We start with a 124-residue nanobody that has no reliably predicted way of sitting on its target, a porin from Enterobacteriaceae. Every structure and every change in binding here is computed, not measured.

The target, possibly one domain of the porin: KSSIYSTKPNKTQNFEAVLQYQFDFGLRPSIGYSYSKALDVAGYKDSDRLNYIEIGTWYYFNKNMNVYTAYQINLLDKSDYVLAHGLNTDDQLAVGIVYQF

The starting binder: EVQLVESGGGLVQPGGSLRLSCAASGFTFSNYNMSWVRQAPGKGLEWIGRISALGLPLYNPSLKSLVTISRDNSKNTLYLQMNSLRAEDTATYYCAKGKGPFILAPDYYYMDYWGQGTTVTVSS

A model of the two together, with the target as the first chain:
């Protein structure tokens, strides 16, 4: 029954948008949105698979080093598709230090 | 288990073009941002760019005119197209998996799995 258990979507409808501004003193406030809907999935109606707002900022000490934080507000509902595929519906926090050569 | 396998490297003449591939397995490829990074002999890592889970690329500005990143989610494969290659593009090229679909991170280096790399040599 291998083919019946393949639930990859045949196609997706996607939207992404990002707005950022880099201040000369090193701060880069940012906001983004990402949305994806899975289409033509055997055994499921068309279902959202990504839906989140992300708010974050970077601070650049110089061209080689920055710190960042971002918080992802997860808007994805727990549909049958989402639960069956184990997709994340929780908010996420990212923090980090980046050093570039 | 997550696996990333780069291929397509080799010897190419200056001015030439090359397409690298990265075959991915062990995770839901379409949910993650993917990056290309290179390391020239004797130098540190240089971020080339990333492509979001949904196909939006962002590039290192110094390489933007020379490279194109794409992905085929139906084949679990990441691609790097390089054009007008120069000797300074000689490097080992790695693909890397991001930890999640964080759309705001054009320069992020928080990549949890890396391939073993494929070597590109640009020489006459």
């Amino acid at each position: 029954k291998s083919s019946i258990y393949s639930t990859k979507p045949n196609k997706t409808q996607n939207f992404e948008a990002v707005l950022q501004y880099q201040f000369d003193f090193g701060l880069r406030p940012s906001i983004g949105y990402s949305y994806s809907k899975a289409l033509d999935v055997a055994g499921y109606k068309d279902s959202d698979r990504l839906n989140y707002i992300e708010i974050g900022t970077w601070y650049y000490f110089n061209k080689n080093m920055n710190v960042y934080t971002a918080y992802q507000i997860n808007l994805l509902d727990k549909s049958d598709y989402v639960l069956a595929h184990g997709l994340n519906t929780d908010d996420q926090l990212a923090v980090g230090i980046v050093y570039q050569f | 288990e997550v696996q990333l396998v780069e291929s397509g490297g080799g010897l190419v003449q200056p001015g030439g073009s090359l397409r690298l591939s990265c075959a991915a397995s062990g995770f839901t490829f379409s949910n993650y941002n993917m990056s290309w990074v290179r390391q020239a002999p004797g130098k540190g890592l240089e971020w080339i760019g990333r492509i979001s889970a949904l196909g939006l690329p962002l590039y290192n500005p110094s390489l933007k005119s020379l490279v194109t990143i794409s992905r085929d989610n139906s084949k679990n494969t990441l691609y790097l197209q390089m054009n007008s290659l120069r000797a300074e593009d000689t490097a080992t090229y790695y693909c890397a998996k991001g930890k999640g679909p964080f759309i705001l991170a054009p320069d992020y280096y928080y990549m949890d799995y890396w391939g073993q790399g494929t070597t590109v040599t640009v020489s006459s």

Residues are numbered sequentially along each chain, not by an antibody scheme. Each mutant is compared with the parent, the best design so far.

## Positions 53 and 102

Q: Suppose A53→L and F102→W are present. Would the nanobody become a poorer binder?

A: No, it is predicted to be a better one, and both substitutions carry forward. A defined pose appears, with L53 in CDR2 against target L50 and W102 in CDR3 across target E54, A70, Q72, Q92, L93 and A94. Larger hydrophobic side chains may bury more of these strands, though we cannot divide the credit.

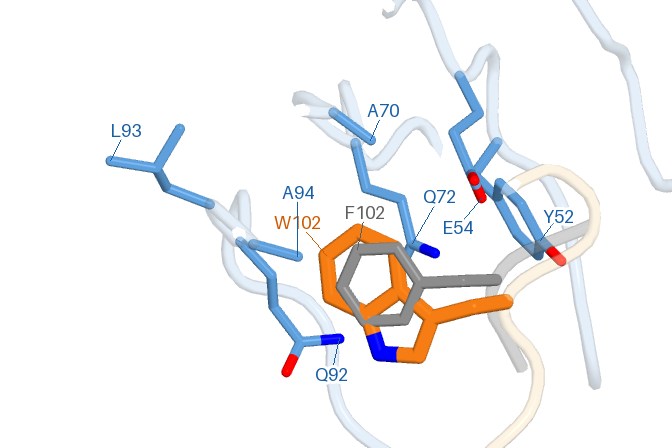
F102→W near target E54, Q72 and A94, with the old side chain gray, the new one orange and target residues blue. Here and below, any dashes link polar atoms that lie close in one sampled model; the text counts only contacts that most of the models share.

## Positions 58 and 103

Q: Would the nanobody bind better or worse after L58→D and I103→L?

A: Worse, by prediction, so the parent stays. Binder L58 only grazes target Q20, whereas I103 nestles among target E16, V18, G32, Y33, S34, Y52 and E54. The mutant cannot be placed reliably. Altered branching in that niche or the new charge could be responsible.

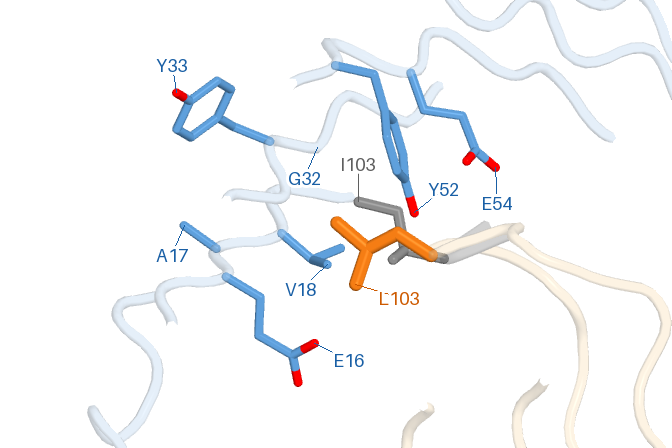
I103→L among target E16, V18, Y33, Y52 and E54.

## Positions 52 and 56

Q: Would you expect S52→Y and L56→Y to destabilise the complex?

A: Yes, the modelled complex is greatly destabilised, and the pair is dropped. In the parent's CDR2, S52 hydrogen-bonds to target E16, and L56 rests against target E16 and V18. With both tyrosines, no dependable pose emerges. Crowding around target E16 is plausible, but this mutant cannot tell us which ring matters.

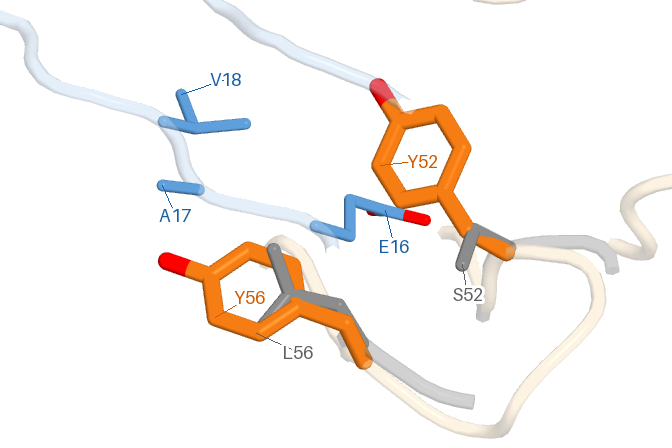
S52→Y and L56→Y laid onto the parent's pose, near target E16 and V18.

## Position 102

Q: Does W102→V compromise binding relative to the parent?

A: No, predicted binding roughly matches, and the parent keeps W102. Valine only brushes target E54, Q72 and Q92, giving up the broad coverage of tryptophan. Binder I103 also loses target E16 and V18, while binder P61 reaches target R28. The contacts do not explain why so much shrinkage costs so little.

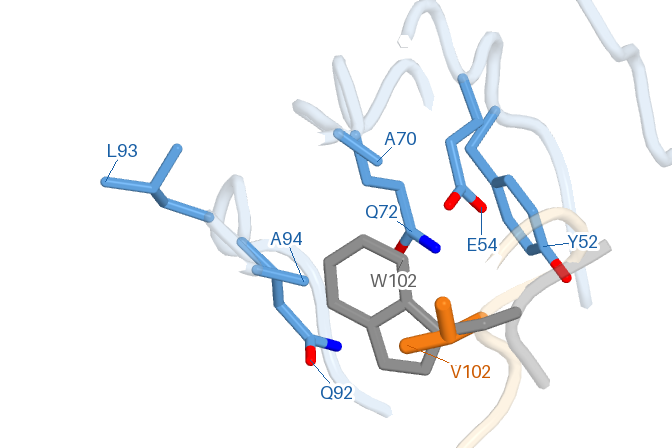
W102→V beside target E54, Q72 and Q92.

## Positions 50 and 52

Q: Is the mutant with R50→N and S52→D a stronger binder?

A: No, it is predicted to be far weaker and is discarded. The parent holds target E16 through a salt bridge from R50 and a hydrogen bond from S52; the mutant has no settled placement. Removing a positive charge and adding a negative one beside a glutamate probably turns attraction into repulsion.

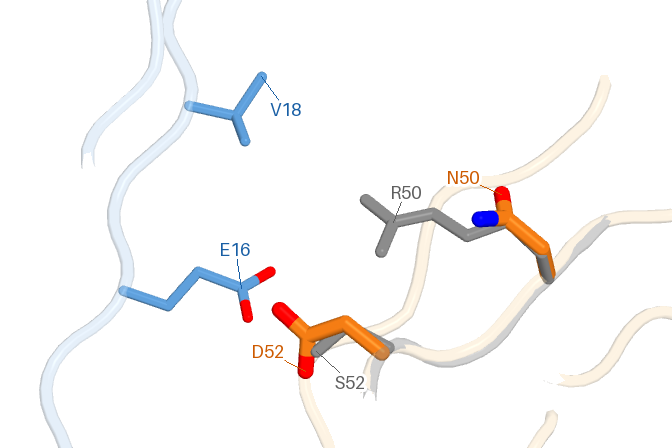
R50→N and S52→D laid onto the parent's pose, near target E16 and V18.

## Positions 98 and 108

Q: Suppose CDR3 carries G98→L and Y108→P. Would this be a poorer binder?

A: No, it is computed to be about as good, and the parent stays. Binder position 98 makes no lasting contact as either glycine or leucine. Proline gives up the contact of binder Y108 with target V98, which suggests that this contact is dispensable here.

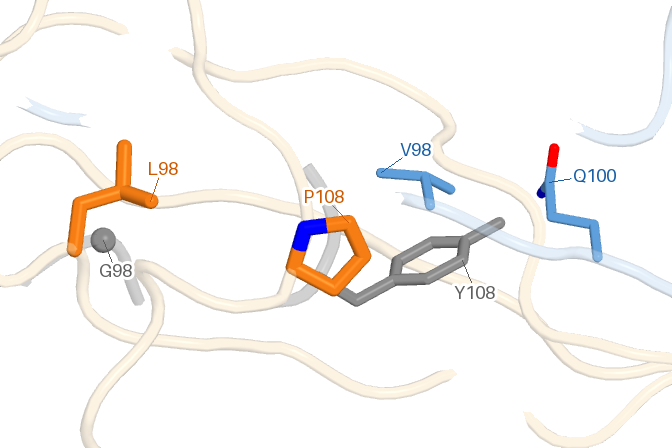
G98→L and Y108→P, with target V98 and Q100.

## Positions 53 and 102 again

Q: Would binding be better or worse after L53→P and W102→F?

A: Worse, the prediction says, so neither is kept. In the parent, L53 meets target L50 and W102 covers the patch around target Q72; the mutant's pose is uncertain. Since valine is tolerated at 102, suspicion falls on proline constraining the CDR2 backbone, but that substitution is not isolated.

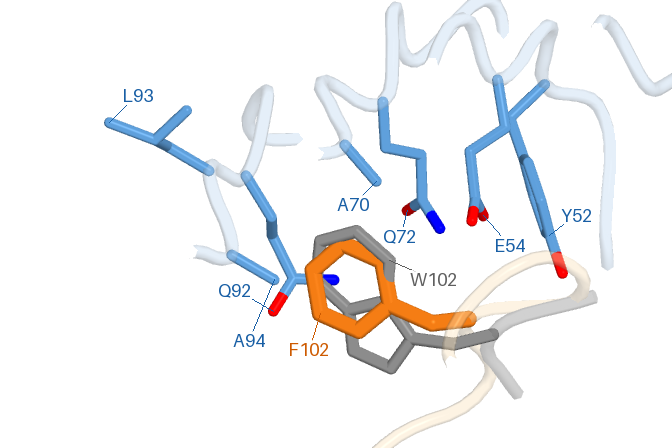
W102→F near target E54, Q72 and A94.

## Position 56

Q: Would you expect L56→Y alone to destabilise the complex?

A: No, the complex is predicted to be much more stable, and this becomes the parent. Where leucine touches target E16 and V18, tyrosine lies along target N14, F15 and E16 and hydrogen-bonds to the N14 backbone. A flat ring with a polar tip seems well suited to this strand. The earlier double-tyrosine loss therefore probably stems from S52→Y or from the combination.

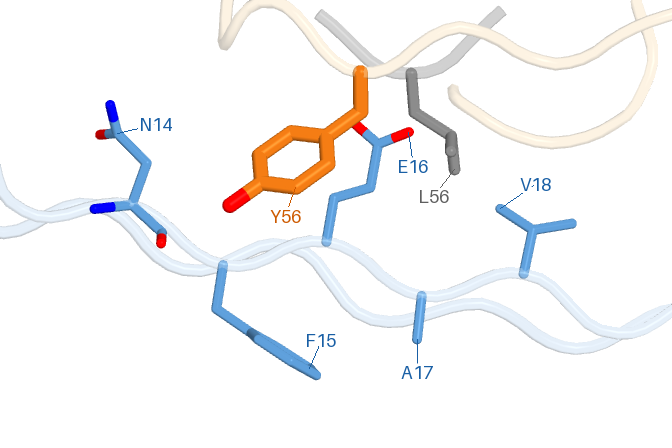
L56→Y alongside target N14, F15 and E16.

## Positions 31 and 56

Q: Do N31→E and Y56→S compromise binding relative to the parent?

A: Yes, predicted binding suffers badly, and the parent stands. Binder position 31, in CDR1, has no persistent contact before or after. Serine at 56 reaches only target E16, losing N14, F15 and the backbone hydrogen bond. That loss is the likelier cause, although the added charge may contribute.

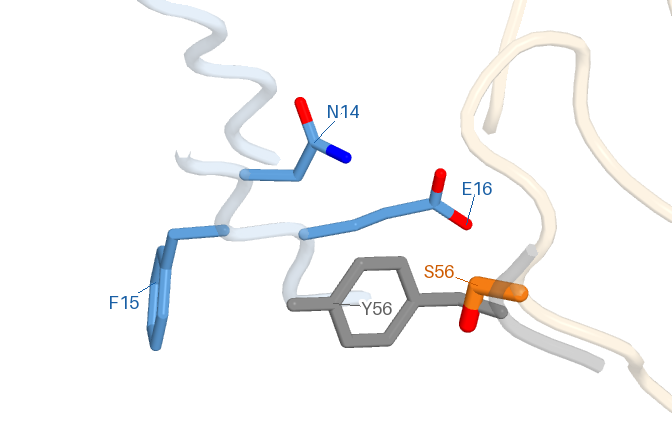
Y56→S beside target N14, F15 and E16.

## Positions 109 and 110

Q: Is the mutant with Y109→G and Y110→M a stronger binder?

A: Yes, it is predicted to be stronger, and both carry forward. Binder Y109 merely skims target Y68, and glycine stays similarly peripheral. M110 keeps tyrosine's contact with target A94 but not Y68. Elsewhere, binder L45 settles against target Q100, and binder P106 gains a backbone hydrogen bond to target R28. Shedding bulky rings may let CDR3 seat differently.

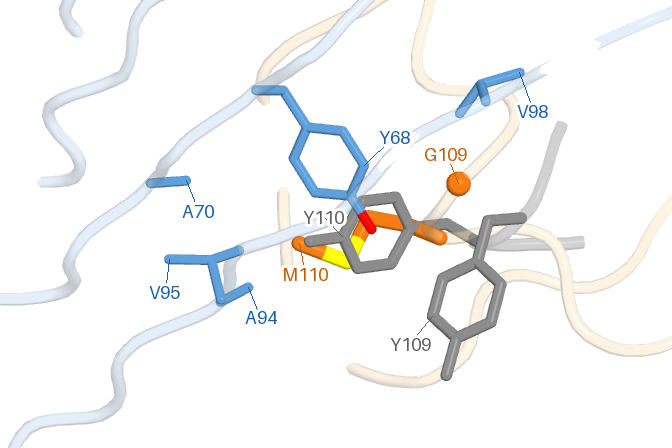
Y109→G and Y110→M near target Y68, A94 and V98.

## Positions 101 and 106

Q: Suppose P101→L and P106→Q are present. Would the nanobody become a poorer binder?

A: No, a better one is expected, and it becomes the parent. Binder L101 retains proline's backbone hydrogen bonds to target Y52 and Q72. Q106 stays against target R28 and hydrogen-bonds to target Q20, while binder L104 takes over the backbone bond to R28. The new amide or a less constrained loop could explain the gain.

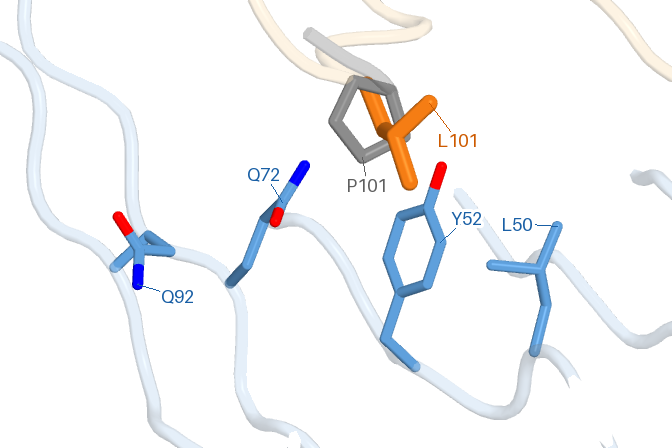
P101→L near target L50, Y52 and Q72.

## Positions 50 and 56

Q: Would the nanobody bind better or worse after R50→N and Y56→F?

A: Far worse, as modelled, and neither is retained. No trustworthy pose remains. Asparagine cannot form arginine's salt bridge to target E16, and phenylalanine lacks the hydroxyl that presumably bonds to the target N14 backbone. Both mutants containing R50→N fare badly, but each has a second suspect.

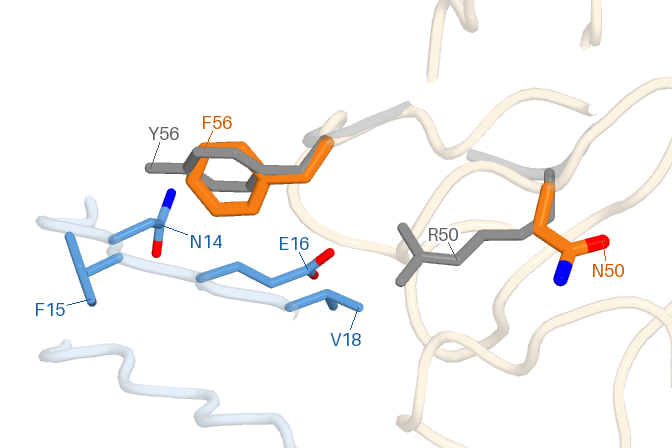
R50→N and Y56→F laid onto the parent's pose, near target N14, F15 and E16.

## Positions 106 and 108

Q: Would you expect Q106→H and Y108→T to destabilise the complex?

A: No, computed stability stays about the same, and the parent is kept. Histidine preserves the hydrogen bond to target Q20 and adds others to target R28 and Y60. Threonine trades contact with target V98 for hydrogen bonding to target Q100. However, binder L45 and L104 lose their backbone bonds to target Q100 and R28, respectively, so gains and losses may cancel.

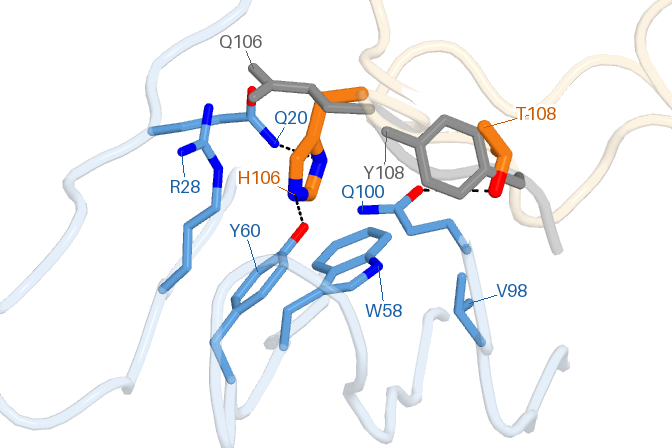
Q106→H and Y108→T with target Q20, R28, Y60 and Q100.

## Positions 54 and 109

Q: Do L54→I and G109→E compromise binding relative to the parent?

A: Yes, severely in the prediction, so both are dropped. Binder L54 spans target N14, S36 and L50, whereas isoleucine reaches only N14. Glutamate at 109 presses against target Y68, which glycine hardly meets. A poorer fit from isoleucine's branching or the cost of partly burying a charge could be responsible.

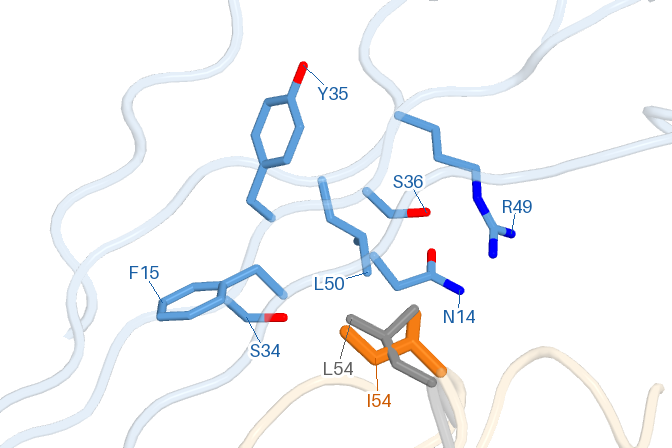
L54→I near target N14, S36 and L50.

## Positions 102 and 108

Q: Is the mutant with W102→I and Y108→L a stronger binder?

A: No, it is predicted to be much weaker, and the parent remains. Isoleucine leaves most of tryptophan's patch, contacting target Y52 and E54, while L108 leaves target V98 and just grazes Q100. Binder L104 also loses its backbone bond to target E54. Both positions tolerate other replacements in an earlier parent, so a shifted CDR3 may explain this better than lost bulk alone.

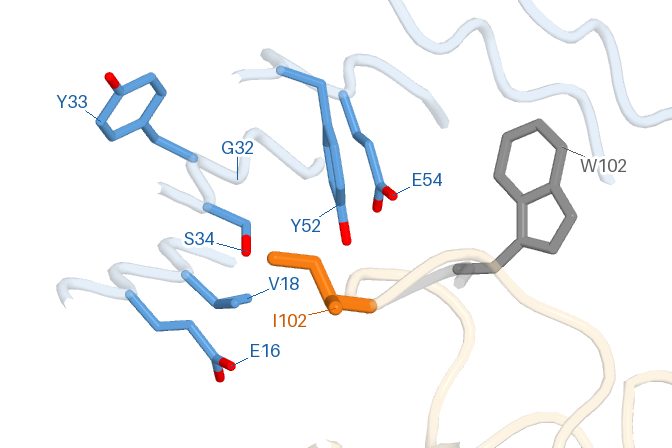
W102→I with target E16, Y33, Y52 and E54.

## Position 56 again

Q: Suppose Y56→L restores the original leucine. Would this be a poorer binder?

A: Yes, a far poorer one by prediction, so Y56 stays. Leucine keeps target E16 but loses N14, F15 and the backbone hydrogen bond. This single substitution shows that the preference for tyrosine survives the changes in CDR3.

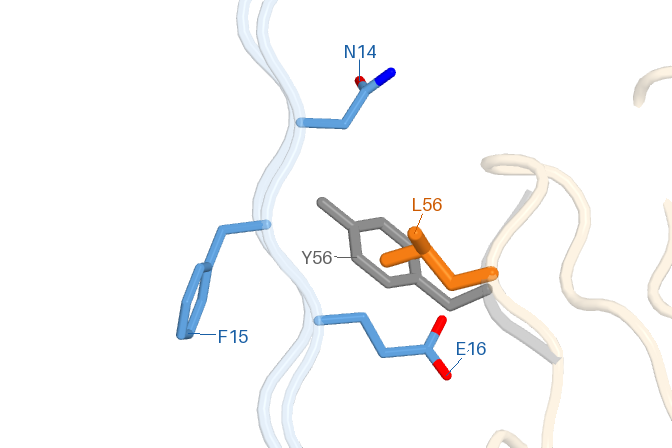
Y56→L beside target N14, F15 and E16.

## What this target wants

The best design carries A53→L, L56→Y, P101→L, F102→W, P106→Q, Y109→G and Y110→M. It is predicted to bind far better than the start, with a confidently modelled interface.

Its sequence: EVQLVESGGGLVQPGGSLRLSCAASGFTFSNYNMSWVRQAPGKGLEWIGRISLLGYPLYNPSLKSLVTISRDNSKNTLYLQMNSLRAEDTATYYCAKGKGLWILAQDYGMMDYWGQGTTVTVSS

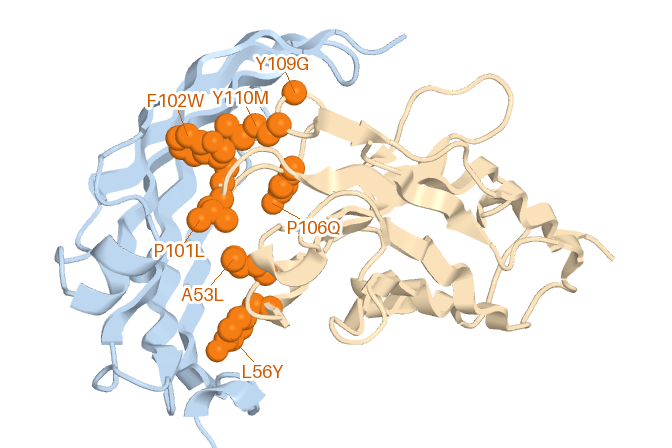
The whole final complex, with the target pale blue, the binder pale orange and side chains that differ from the start as orange spheres.

In CDR2, the predictions most clearly favor tyrosine at 56, lying along target N14 to E16 and bonding to the backbone. On the evidence of paired substitutions, they also favor positive R50 and small, polar S52 facing target E16, and leucines at 53 and 54 against target L50.

In CDR3, the favored design lays hydrophobic residues 101 to 104 across the strands, with backbone hydrogen bonds to target R28, Y52, E54 and Q72. Tryptophan at 102 covers a broad patch, although valine matches it in an earlier parent. Polar Q106 and D107 bond to target Q20 and W58, and glycine with methionine at 109 and 110 is preferred to the tyrosine pair. Position 108 appears more permissive.

The predictions argue against leucine or serine at binder position 56. Less directly, they warn against losing the charge at 50, adding bulk or negative charge at 52, placing proline at 53, and treating leucine and isoleucine as interchangeable at 54 or 103.